# An antibody against the surface of YfgJ

The surface this antibody covers on YfgJ, an uncharacterized protein from Escherichia coli, centres on strands joined by a cysteine-bearing turn. Beside them lie a hydrophobic patch of leucine and phenylalanine and a loop that leads into a lysine-bearing helix.

Target sequence: MELHCPQCQHVLDQDNGHARCRSCGEFIEMKALCPDCHQPLQVLKACGAVDYFCQHGHGLISKKRVEFVLA

The starting antibody Fv: VH: QVQLQQSGPRLVRPSQTLSLTCAISGDSVSNDEAIWSWIRQSPSRGLEWLGRTRYDDSWTNEYAVSVKSRITVNPDTSRNQFTLQLNSVTPEDTALYYCARYPVGSGGELRDYWGQGTLVTVSS VL: QSALTQPASVSGSPGQSITISCTGTSSNIGYGNGVTWYQQHPDKAPKVLLYYVSLRASGVSSRFSGSKSGNTASLTISGLQAEDQADYHCSSDDSGDEMVFGGGTKLTVL

The two are predicted to dock like this:
């Protein structure tokens, strides 16, 4: 899912839970939310992988289903 | 059903290059929910991670420091495989070599897949 | 020498619980949540039992559970069965983005 800079509406560059607007130069934190309950996901890192786990009963969430929102 | 089929030589002479291939069926090497790894096992060192390749908007590779100067892992999308190249081998590289698929970022089946293993002997 | 320390062997009787330890440092086990446990039967490739310290792989029995405290991770097998006789390995990510393994533990079911 594309995220847009709140200042200039350009598409943000996303990397490892952070977003950057190249137009504004702002560094913006992101949160990963469960698509089923909208609670924060636990971010798990191992073996060069990042996985997302819902602690409220929805298990591992596909990266493609994660709701990435600006913090 | 994901399957990994290994191929390559079983005997390599010191100073030569060890080359192994891991052919993939039931998945794509460019699947962004998979990490493709090479791991070896020997009686003296046990299991040892060598490196991995992964596609996530671009290809990235990571290698164990102990072999970083000698190793290359290459994905090949046209043949749906990935290879190990280890240069300048010595008898200490004698081991059972595995390719493996680790799941990443998937909300589905959390399962690893391994090739059948290739016992490589490095000897004069 | 393995980066992570496991006991060389452990034994137990059917129905008992056993625990296998995996001890590292603050740079690996203590660094994050990237601890993985493997089961390996003779002449077979390893198979993951647990990802991320305690998350069971698909199809893995709830008899397998995991935890960690400080620099030590633990695999517990409850209700021990004959087919649990195998080698068990642990691995961890480290702060240098490598994956490091323990030396392995041979579990004998008596």
């Amino acid at each position: 899912m594309e995220l847009h800079c709140p200042q200039c509406q350009h598409v943000l560059d996303q990397d490892n839970g952070h977003a950057r607007c190249r137009s504004c130069g702002e560094f913006i934190e992101m949160k990963a939310l469960c698509p089923d309950c909208h609670q924060p996901l636990q971010v798990l890192k191992a073996c060069g992988a990042v996985d997302y786990f819902c602690q409220h009963g929805h298990g591992l969430i596909s990266k493609k289903r994660v709701e990435f929102v600006l913090a | 059903q994901v399957q990994l089929q290994q191929s390559g030589p079983r005997l390599v002479r010191p100073s030569q290059t060890l080359s192994l291939t891991c052919a993939i069926s039931g998945d794509s090497v460019s699947n962004d929910e998979a990490i493709w790894s090479w791991i070896r096992q020997s009686p003296s060192r046990g299991l040892e991670w060598l490196g991995r390749t992964r596609y996530d908007d671009s290809w990235t590779n990571e290698y164990a420091v102990s072999v970083k100067s000698r190793i290359t892992v290459n994905p090949d999308t046209s043949r749906n495989q990935f290879t190990l190249q280890l240069n300048s081998v010595t008898p200490e590289d004698t081991a059972l070599y595995y390719c493996a698929r680790y799941p990443v970022g998937s909300g589905g089946e959390l399962r690893d897949y391994w090739g059948q293993g290739t016992l490589v002997t490095v000897s004069s | 020498q393995s980066a992570l320390t496991q006991p060389a062997s452990v034994s137990g009787s059917p129905g008992q619980s056993i625990t296998i330890s995996c001890t590292g440092t603050s740079s690996n086990i203590g660094y994050g949540n990237g601890v993985t446990w493997y089961q390996q039967h003779p002449d077979k490739a390893p198979k993951v039992l647990l990802y991320y310290v305690s998350l069971r792989a698909s199809g893995v029995s709830s008899r397998f559970s995991g935890s960690k405290s400080g620099n030590t991770a633990s695999l517990t097998i409850s209700g021990l069965q004959a087919e649990d006789q195998a080698d068990y390995h642990c691995s961890s990510d480290d702060s240098g983005d490598e994956m490091v393994f323990g030396g392995g533990t041979k579990l004998t079911v008596l």

All the structures and binding effects here are computed, and none is measured. Numbering runs sequentially along each chain, without an antibody scheme.

At the outset, heavy-chain Arg52 and Arg54 and light-chain Asp93 hydrogen-bond to the target's turn at Cys47 and Gly48. CDR-H3 and CDR-L2 cover the neighbouring strands and loop. Each round mutates the template, meaning the best design so far.

## The heavy-chain loops at the strand and helix

After the mutation of heavy-chain Val104 to Ser, does predicted binding go down? Yes, it goes down. This CDR-H3 valine rests against target Ala49, and a small polar serine may give up useful packing in this template. The mutant cannot be placed reliably on the target, so that reading is tentative.

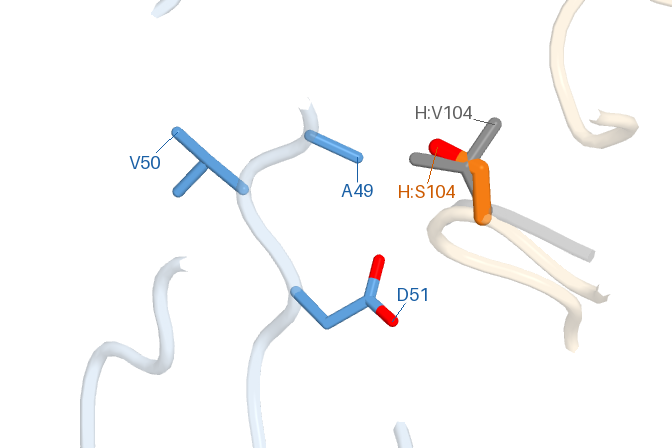
Heavy-chain Val104 to Ser, with the old side chain gray, the new one orange, and target Ala49, Val50 and Asp51 blue. These views use one predicted model apiece and draw its polar contacts as dashes; only those that persist from model to model count as bonds in the text.

Is binding gained or reduced with heavy-chain Gly105 to Ser? Greatly reduced, by prediction. The glycine's backbone hydrogen-bonds to target Asp51 and to the backbone of target Lys63. Such a close approach may leave no room for a side chain, although the serine's own position is uncertain.

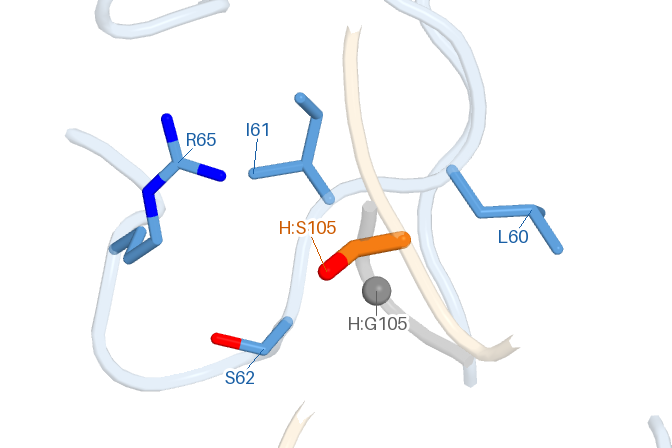
Heavy-chain Gly105 to Ser near target Leu60, Ile61 and Ser62, with the old binder laid onto the new pose.

Is the antibody a worse binder than the template after heavy-chain Glu33 to Gln? Yes, it is predicted to bind worse. This CDR-H1 glutamate only grazes target Ser62 and Lys64. The mutant has no dependable structure, but removing a negative charge near a lysine plausibly costs some attraction.

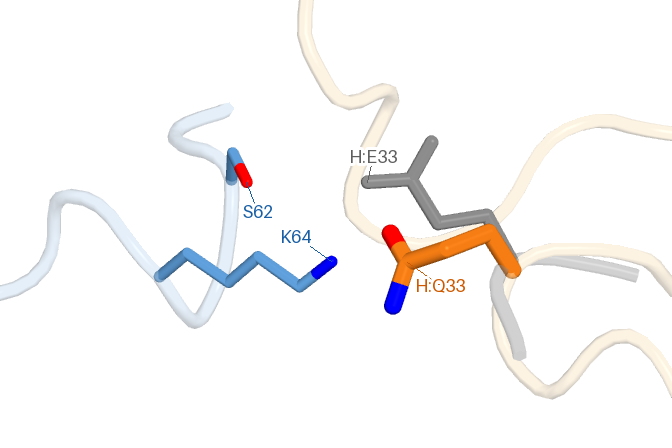
Heavy-chain Glu33 to Gln beside target Ser62 and Lys64.

## Around the cysteine turn

What is the verdict on light-chain Asp93 to Phe? Detrimental, in the model. The ring keeps this CDR-L3 position against target Ala46 and Cys47, but cannot make the aspartate's hydrogen bond to the Cys47 backbone. Heavy-chain Arg54 also loses its bond to target Gly48, and new packing nearby apparently fails to compensate.

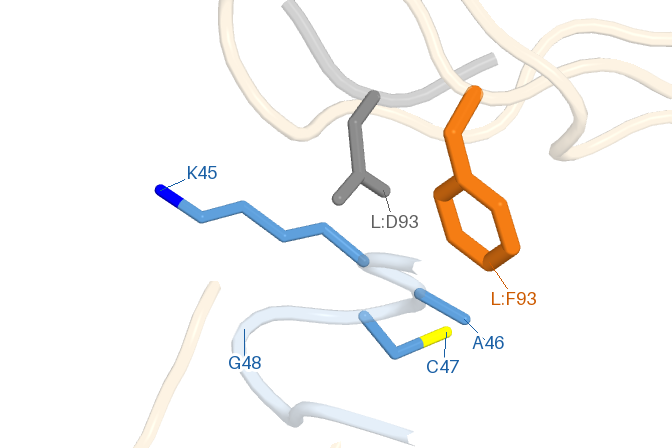
Light-chain Asp93 to Phe beside target Ala46, Cys47 and Gly48.

Is the interaction likely to be reinforced by heavy-chain Ile35 to Ala? No, it is expected to stay as it is. Isoleucine brushes target Cys47 and Ala49, while alanine makes no lasting contact. Heavy-chain Tyr102 takes up contact with target Cys47 as light-chain Met99 lets go, perhaps an even trade.

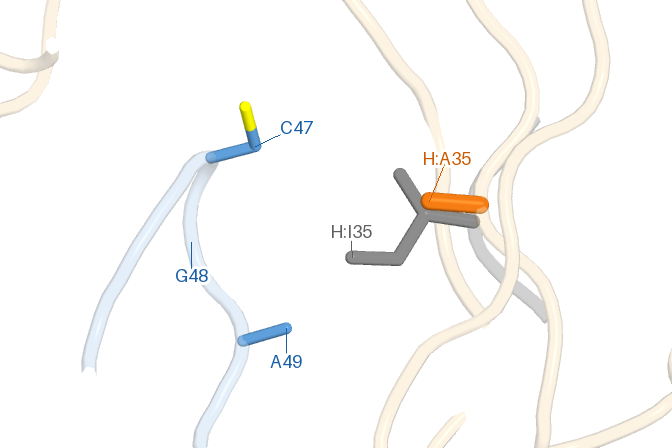
Heavy-chain Ile35 to Ala beside target Cys47, Gly48 and Ala49.

Combine heavy-chain Ile35 to Pro with light-chain Tyr31 to Gly and Asp93 to Glu: does predicted binding go down? No, it stays level. Proline meets target Ala49, glutamate bonds to the backbone of target Ala46, and light-chain position 31 has no steady contact either way. Heavy-chain Asp32 and Glu33 engage target Lys63, which may offset contacts lost by heavy-chain Arg52, Val104 and Gly105.

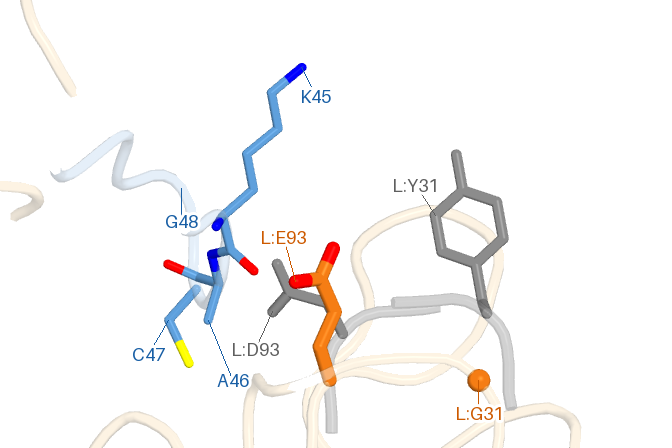
Light-chain Asp93 to Glu and Tyr31 to Gly, with target Lys45 through Gly48.

## The hydrophobic patch and the charged rim

Is binding gained or reduced with light-chain Tyr52 to Leu? Reduced, the calculation says. This CDR-L2 tyrosine lies across target Leu44, Ala46 and Asp51 and hydrogen-bonds to that aspartate. The mutant's placement is unresolved, but leucine has neither the broad ring nor the hydroxyl, and either could matter.

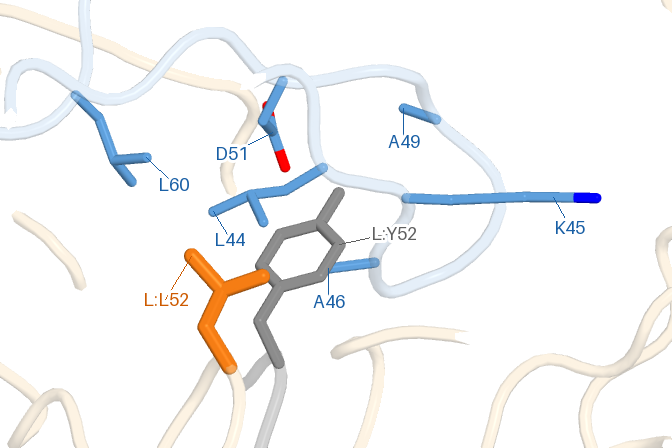
Light-chain Tyr52 to Leu among target Leu44, Ala46 and Asp51.

Do heavy-chain Asp32 to Gln and Gly107 to Thr, with light-chain Leu55 to Val, make a worse binder? Yes, modelled binding is weaker. The original heavy-chain residues only skim the target, whereas the leucine sits against target Phe53 and Leu60. Valine may fall short of them, but with combined mutations and no trustworthy structure we cannot assign blame.

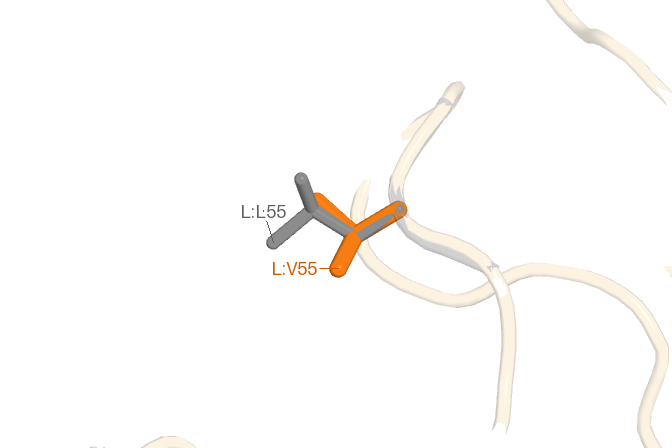
Light-chain Leu55 to Val, with the old binder laid onto the new pose and no target residue close enough to draw.

How should we judge heavy-chain Glu33 to Asp? As neutral, by prediction. The shorter acid stays at the fringe, now by target Lys63 and Lys64, and heavy-chain Asp32 gains a salt bridge to Lys63. Set beside the glutamine result, this suggests that charge matters more here than length. The starting design remains our template.

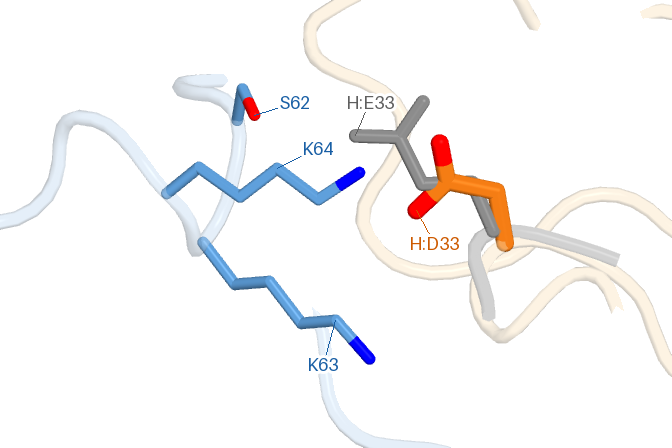
Heavy-chain Glu33 to Asp beside target Ser62, Lys63 and Lys64.

Is light-chain Leu55 to Phe likely to reinforce the interaction? Yes, it is predicted to, and this design becomes the template. Phenylalanine keeps target Phe53 and Leu60 and also reaches Leu44, so it probably covers the hydrophobic patch more fully. Elsewhere, the salt bridge to target Lys63 passes from heavy-chain Asp56 to Asp32, and light-chain Asp93 loses its hydrogen bond to the turn.

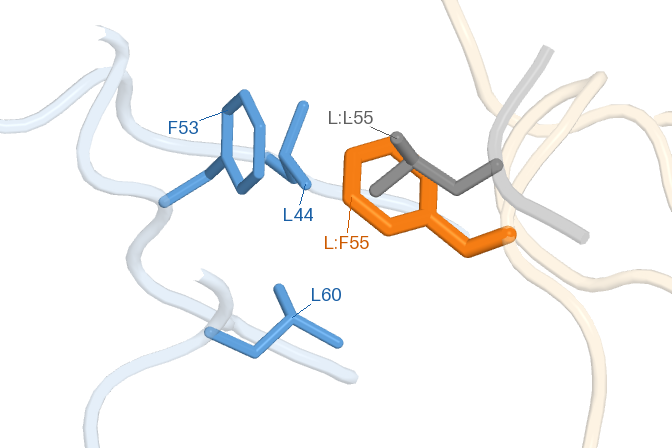
Light-chain Leu55 to Phe beside target Leu44, Phe53 and Leu60.

## CDR-H3 and its neighbours

With heavy-chain Val104 to Gly, does computed binding go down? Yes, it falls. Glycine gives up the packing against target Ala49, only grazes target Asp51, and may loosen the loop. The salt bridges from heavy-chain Asp32 and Glu33 to the target's lysines also disappear, though Glu33 finds new hydrogen bonds.

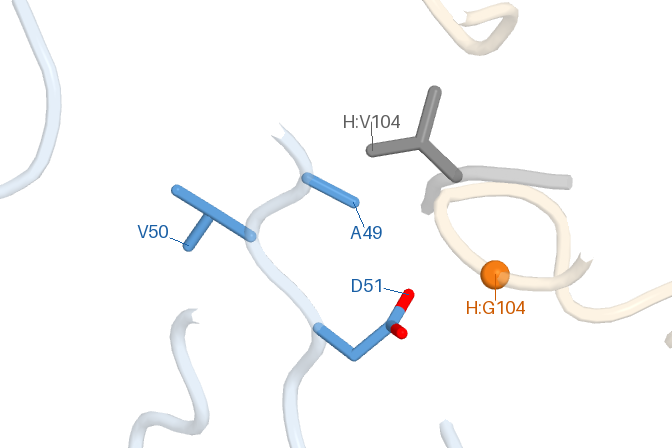
Heavy-chain Val104 to Gly beside target Ala49, Val50 and Asp51.

Do we gain or lose binding with heavy-chain Gly105 to Asp and Gly107 to Thr, plus light-chain Phe55 to Leu? We lose it, in part, according to the model. Aspartate lacks the glycine's backbone bonds to target Val50, Asp51 and Lys63, threonine stays peripheral, and leucine no longer reaches target Leu44. Undoing the phenylalanine probably contributes, as may placing an acid near target Asp51.

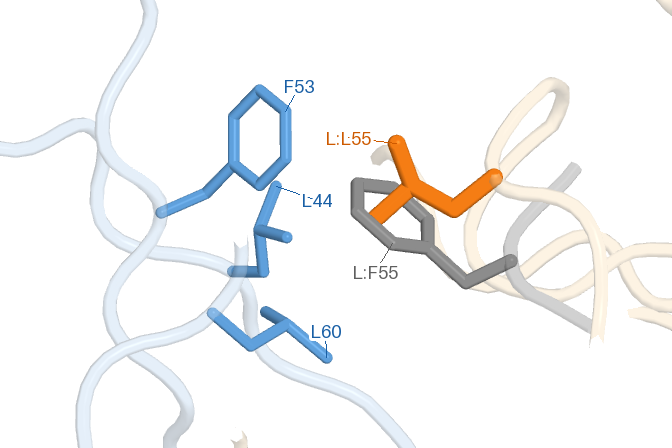
Light-chain Phe55 to Leu beside target Leu44, Phe53 and Leu60.

Is the binder worse than the template after heavy-chain Asp56 to Ser? No, it is predicted to bind about the same. In the template, this CDR-H2 aspartate hydrogen-bonds to target Asn16, which serine scarcely reaches. Heavy-chain Asp32 loses its hold on target Lys63 while light-chain Asp93 regains its bond to the turn, so the changes may balance.

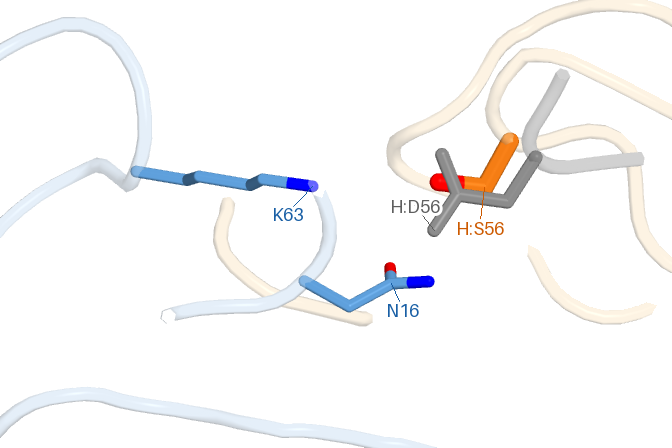
Heavy-chain Asp56 to Ser beside target Asn16 and Lys63.

And the verdict on heavy-chain Gly107 to Asn? Neutral, as computed. Glycine lies loosely by target Asp51 and Leu60 through Ser62, and asparagine just brushes Ser62. Heavy-chain Asp32 replaces Glu33 as the partner of target Lys64. Position 107 seems to have room for this side chain without profiting from it, and the template stands.

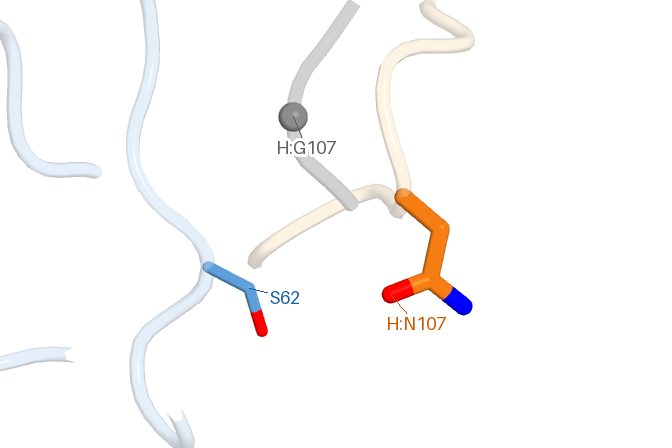
Heavy-chain Gly107 to Asn near target Ser62, with the old binder laid onto the new pose.

## Where both chains meet the strands

Is the interaction likely to be reinforced by heavy-chain Leu110 to Ile with light-chain Asn33 to Tyr and Tyr52 to Met? No, it is predicted to be badly undermined. The leucine covers target Leu60, the asparagine meets target Leu44, and the original tyrosine spans the strands and bonds to target Asp51. Losing that tyrosine is a reasonable suspect, given the earlier round, but no reliable structure emerges and the effects cannot be separated.

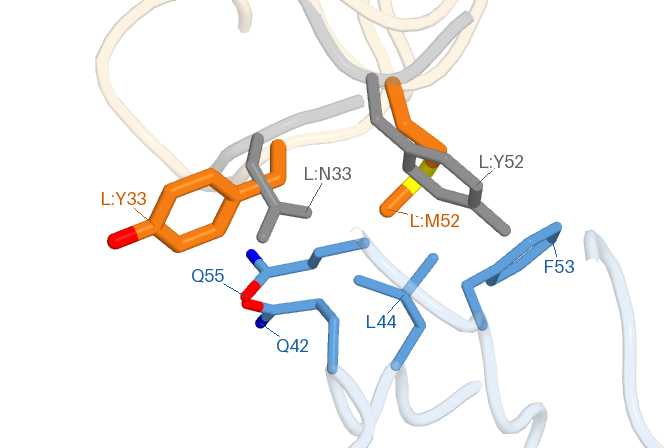
Light-chain Tyr52 to Met and Asn33 to Tyr near target Gln42, Leu44 and Phe53, with the old binder laid onto the new pose.

After light-chain Phe55 to Asn, does predicted binding go down? Yes, steeply. A small polar amide replaces the ring that covers target Leu44, Phe53 and Leu60. Where the mutant sits is unclear, but the order of phenylalanine, then leucine, then asparagine points to a preference for a large hydrophobic side chain.

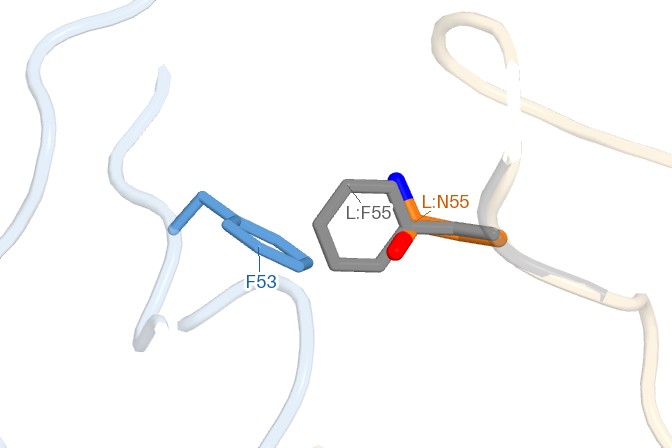
Light-chain Phe55 to Asn near target Phe53, with the old binder laid onto the new pose.

Is binding gained or reduced with heavy-chain Gly105 to Met and Gly108 to Trp, plus light-chain Met99 to Ile? Sharply reduced, in the prediction. In the template, Gly105 makes its backbone bonds, Gly108 skims target Leu60, and Met99 touches target Cys47. The new contacts cannot be read with confidence. Crowding of CDR-H3 is plausible, though this round isolates no single cause.

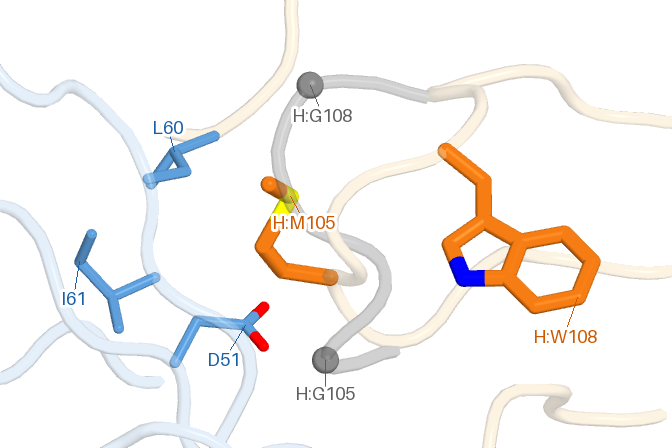
Heavy-chain Gly105 to Met and Gly108 to Trp near target Asp51, Leu60 and Ile61, with the old binder laid onto the new pose.

## The heavy chain beside the turn

Does heavy-chain Ile35 to Val leave us with a worse binder? No, it is predicted to bind better, and becomes the template. Both side chains rest on target Gly48 and Ala49, so their own contacts do not explain the gain. Heavy-chain Arg52 and Tyr102 add packing on the turn, and light-chain Asp93 replaces heavy-chain Arg52 in bonding to the backbone of target Cys47. Perhaps a modest trim lets the neighbours settle while keeping contact that alanine, in the earlier template, lacks.

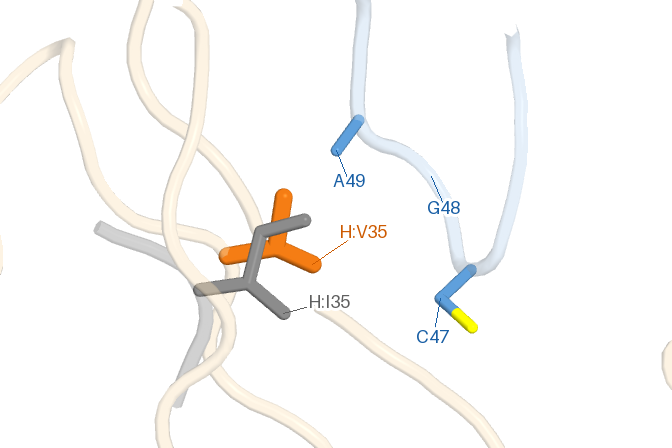
Heavy-chain Ile35 to Val beside target Cys47, Gly48 and Ala49.

What is the verdict on heavy-chain Asp32 to Ser and Val104 to Ser, with light-chain Glu98 to Asp? Beneficial, by prediction, and all are carried forward. Ser104 keeps the packing against target Ala49 and adds a hydrogen bond to the backbone of target Val50. Ser32 gives up the salt bridge and backbone bond to target Lys63, and light-chain position 98 has no steady contact before or after.

The new hydrogen bond is a tempting explanation, but recall that Ser104 alone fares worse in the starting design. Its value seems to depend on the surrounding sequence, and no one mutation can take the credit.

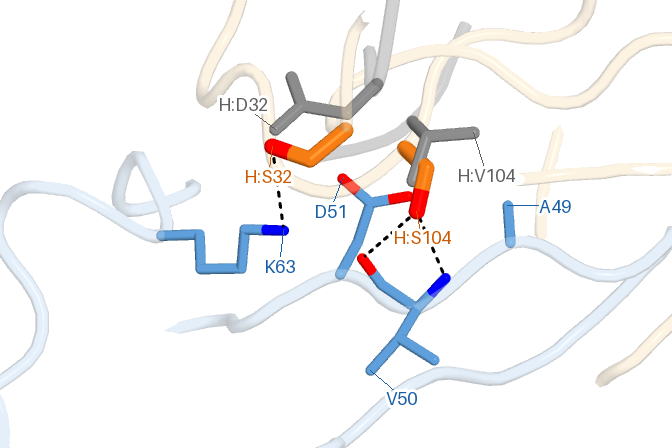
Heavy-chain Val104 to Ser and Asp32 to Ser, with target Ala49, Val50, Asp51 and Lys63.

## The interface as a whole

That round gives the best design overall, carrying heavy-chain Ser32, Val35 and Ser104 and light-chain Phe55 and Asp98. It is predicted to bind far better than the starting antibody, with moderate confidence in the modelled interface.

Its sequence: VH: QVQLQQSGPRLVRPSQTLSLTCAISGDSVSNSEAVWSWIRQSPSRGLEWLGRTRYDDSWTNEYAVSVKSRITVNPDTSRNQFTLQLNSVTPEDTALYYCARYPSGSGGELRDYWGQGTLVTVSS VL: QSALTQPASVSGSPGQSITISCTGTSSNIGYGNGVTWYQQHPDKAPKVLLYYVSFRASGVSSRFSGSKSGNTASLTISGLQAEDQADYHCSSDDSGDDMVFGGGTKLTVL

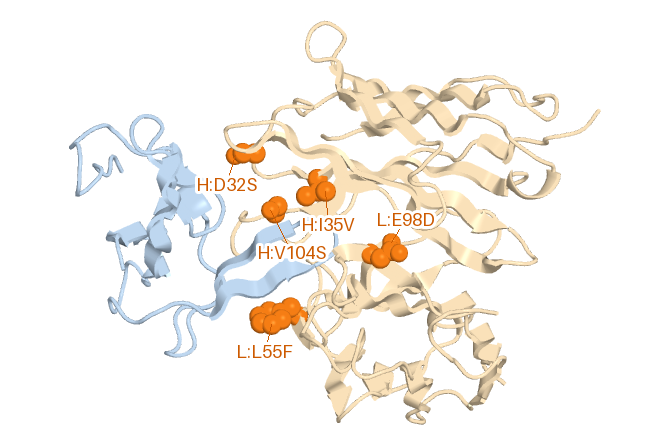
The whole final complex, with the target pale blue, the binder pale orange, and side chains that differ from the start as orange spheres.

So what does YfgJ want from a binder? Over its strands and hydrophobic patch, the predictions favor aromatic side chains in CDR-L2. Light-chain Phe55 covers target Leu44, Phe53 and Leu60, with heavy-chain Leu110 alongside, and light-chain Tyr52 combines broad packing with a hydrogen bond to target Asp51.

In CDR-H3, they favor glycine at heavy-chain position 105, where the backbone does the bonding, and a small side chain at 104 that still touches target Ala49, either valine or serine depending on context. At the turn, they favor a compact valine at heavy-chain position 35 and polar partners for the target's backbone, such as light-chain Asp93 and heavy-chain Arg54. Near target Lys64, they favor an acid at heavy-chain position 33, while individual salt bridges to target Lys63 appear replaceable.

The predictions argue against a small polar residue on the hydrophobic patch, an aliphatic substitute for light-chain Tyr52, phenylalanine in place of light-chain Asp93, and adding a side chain at heavy-chain Gly105.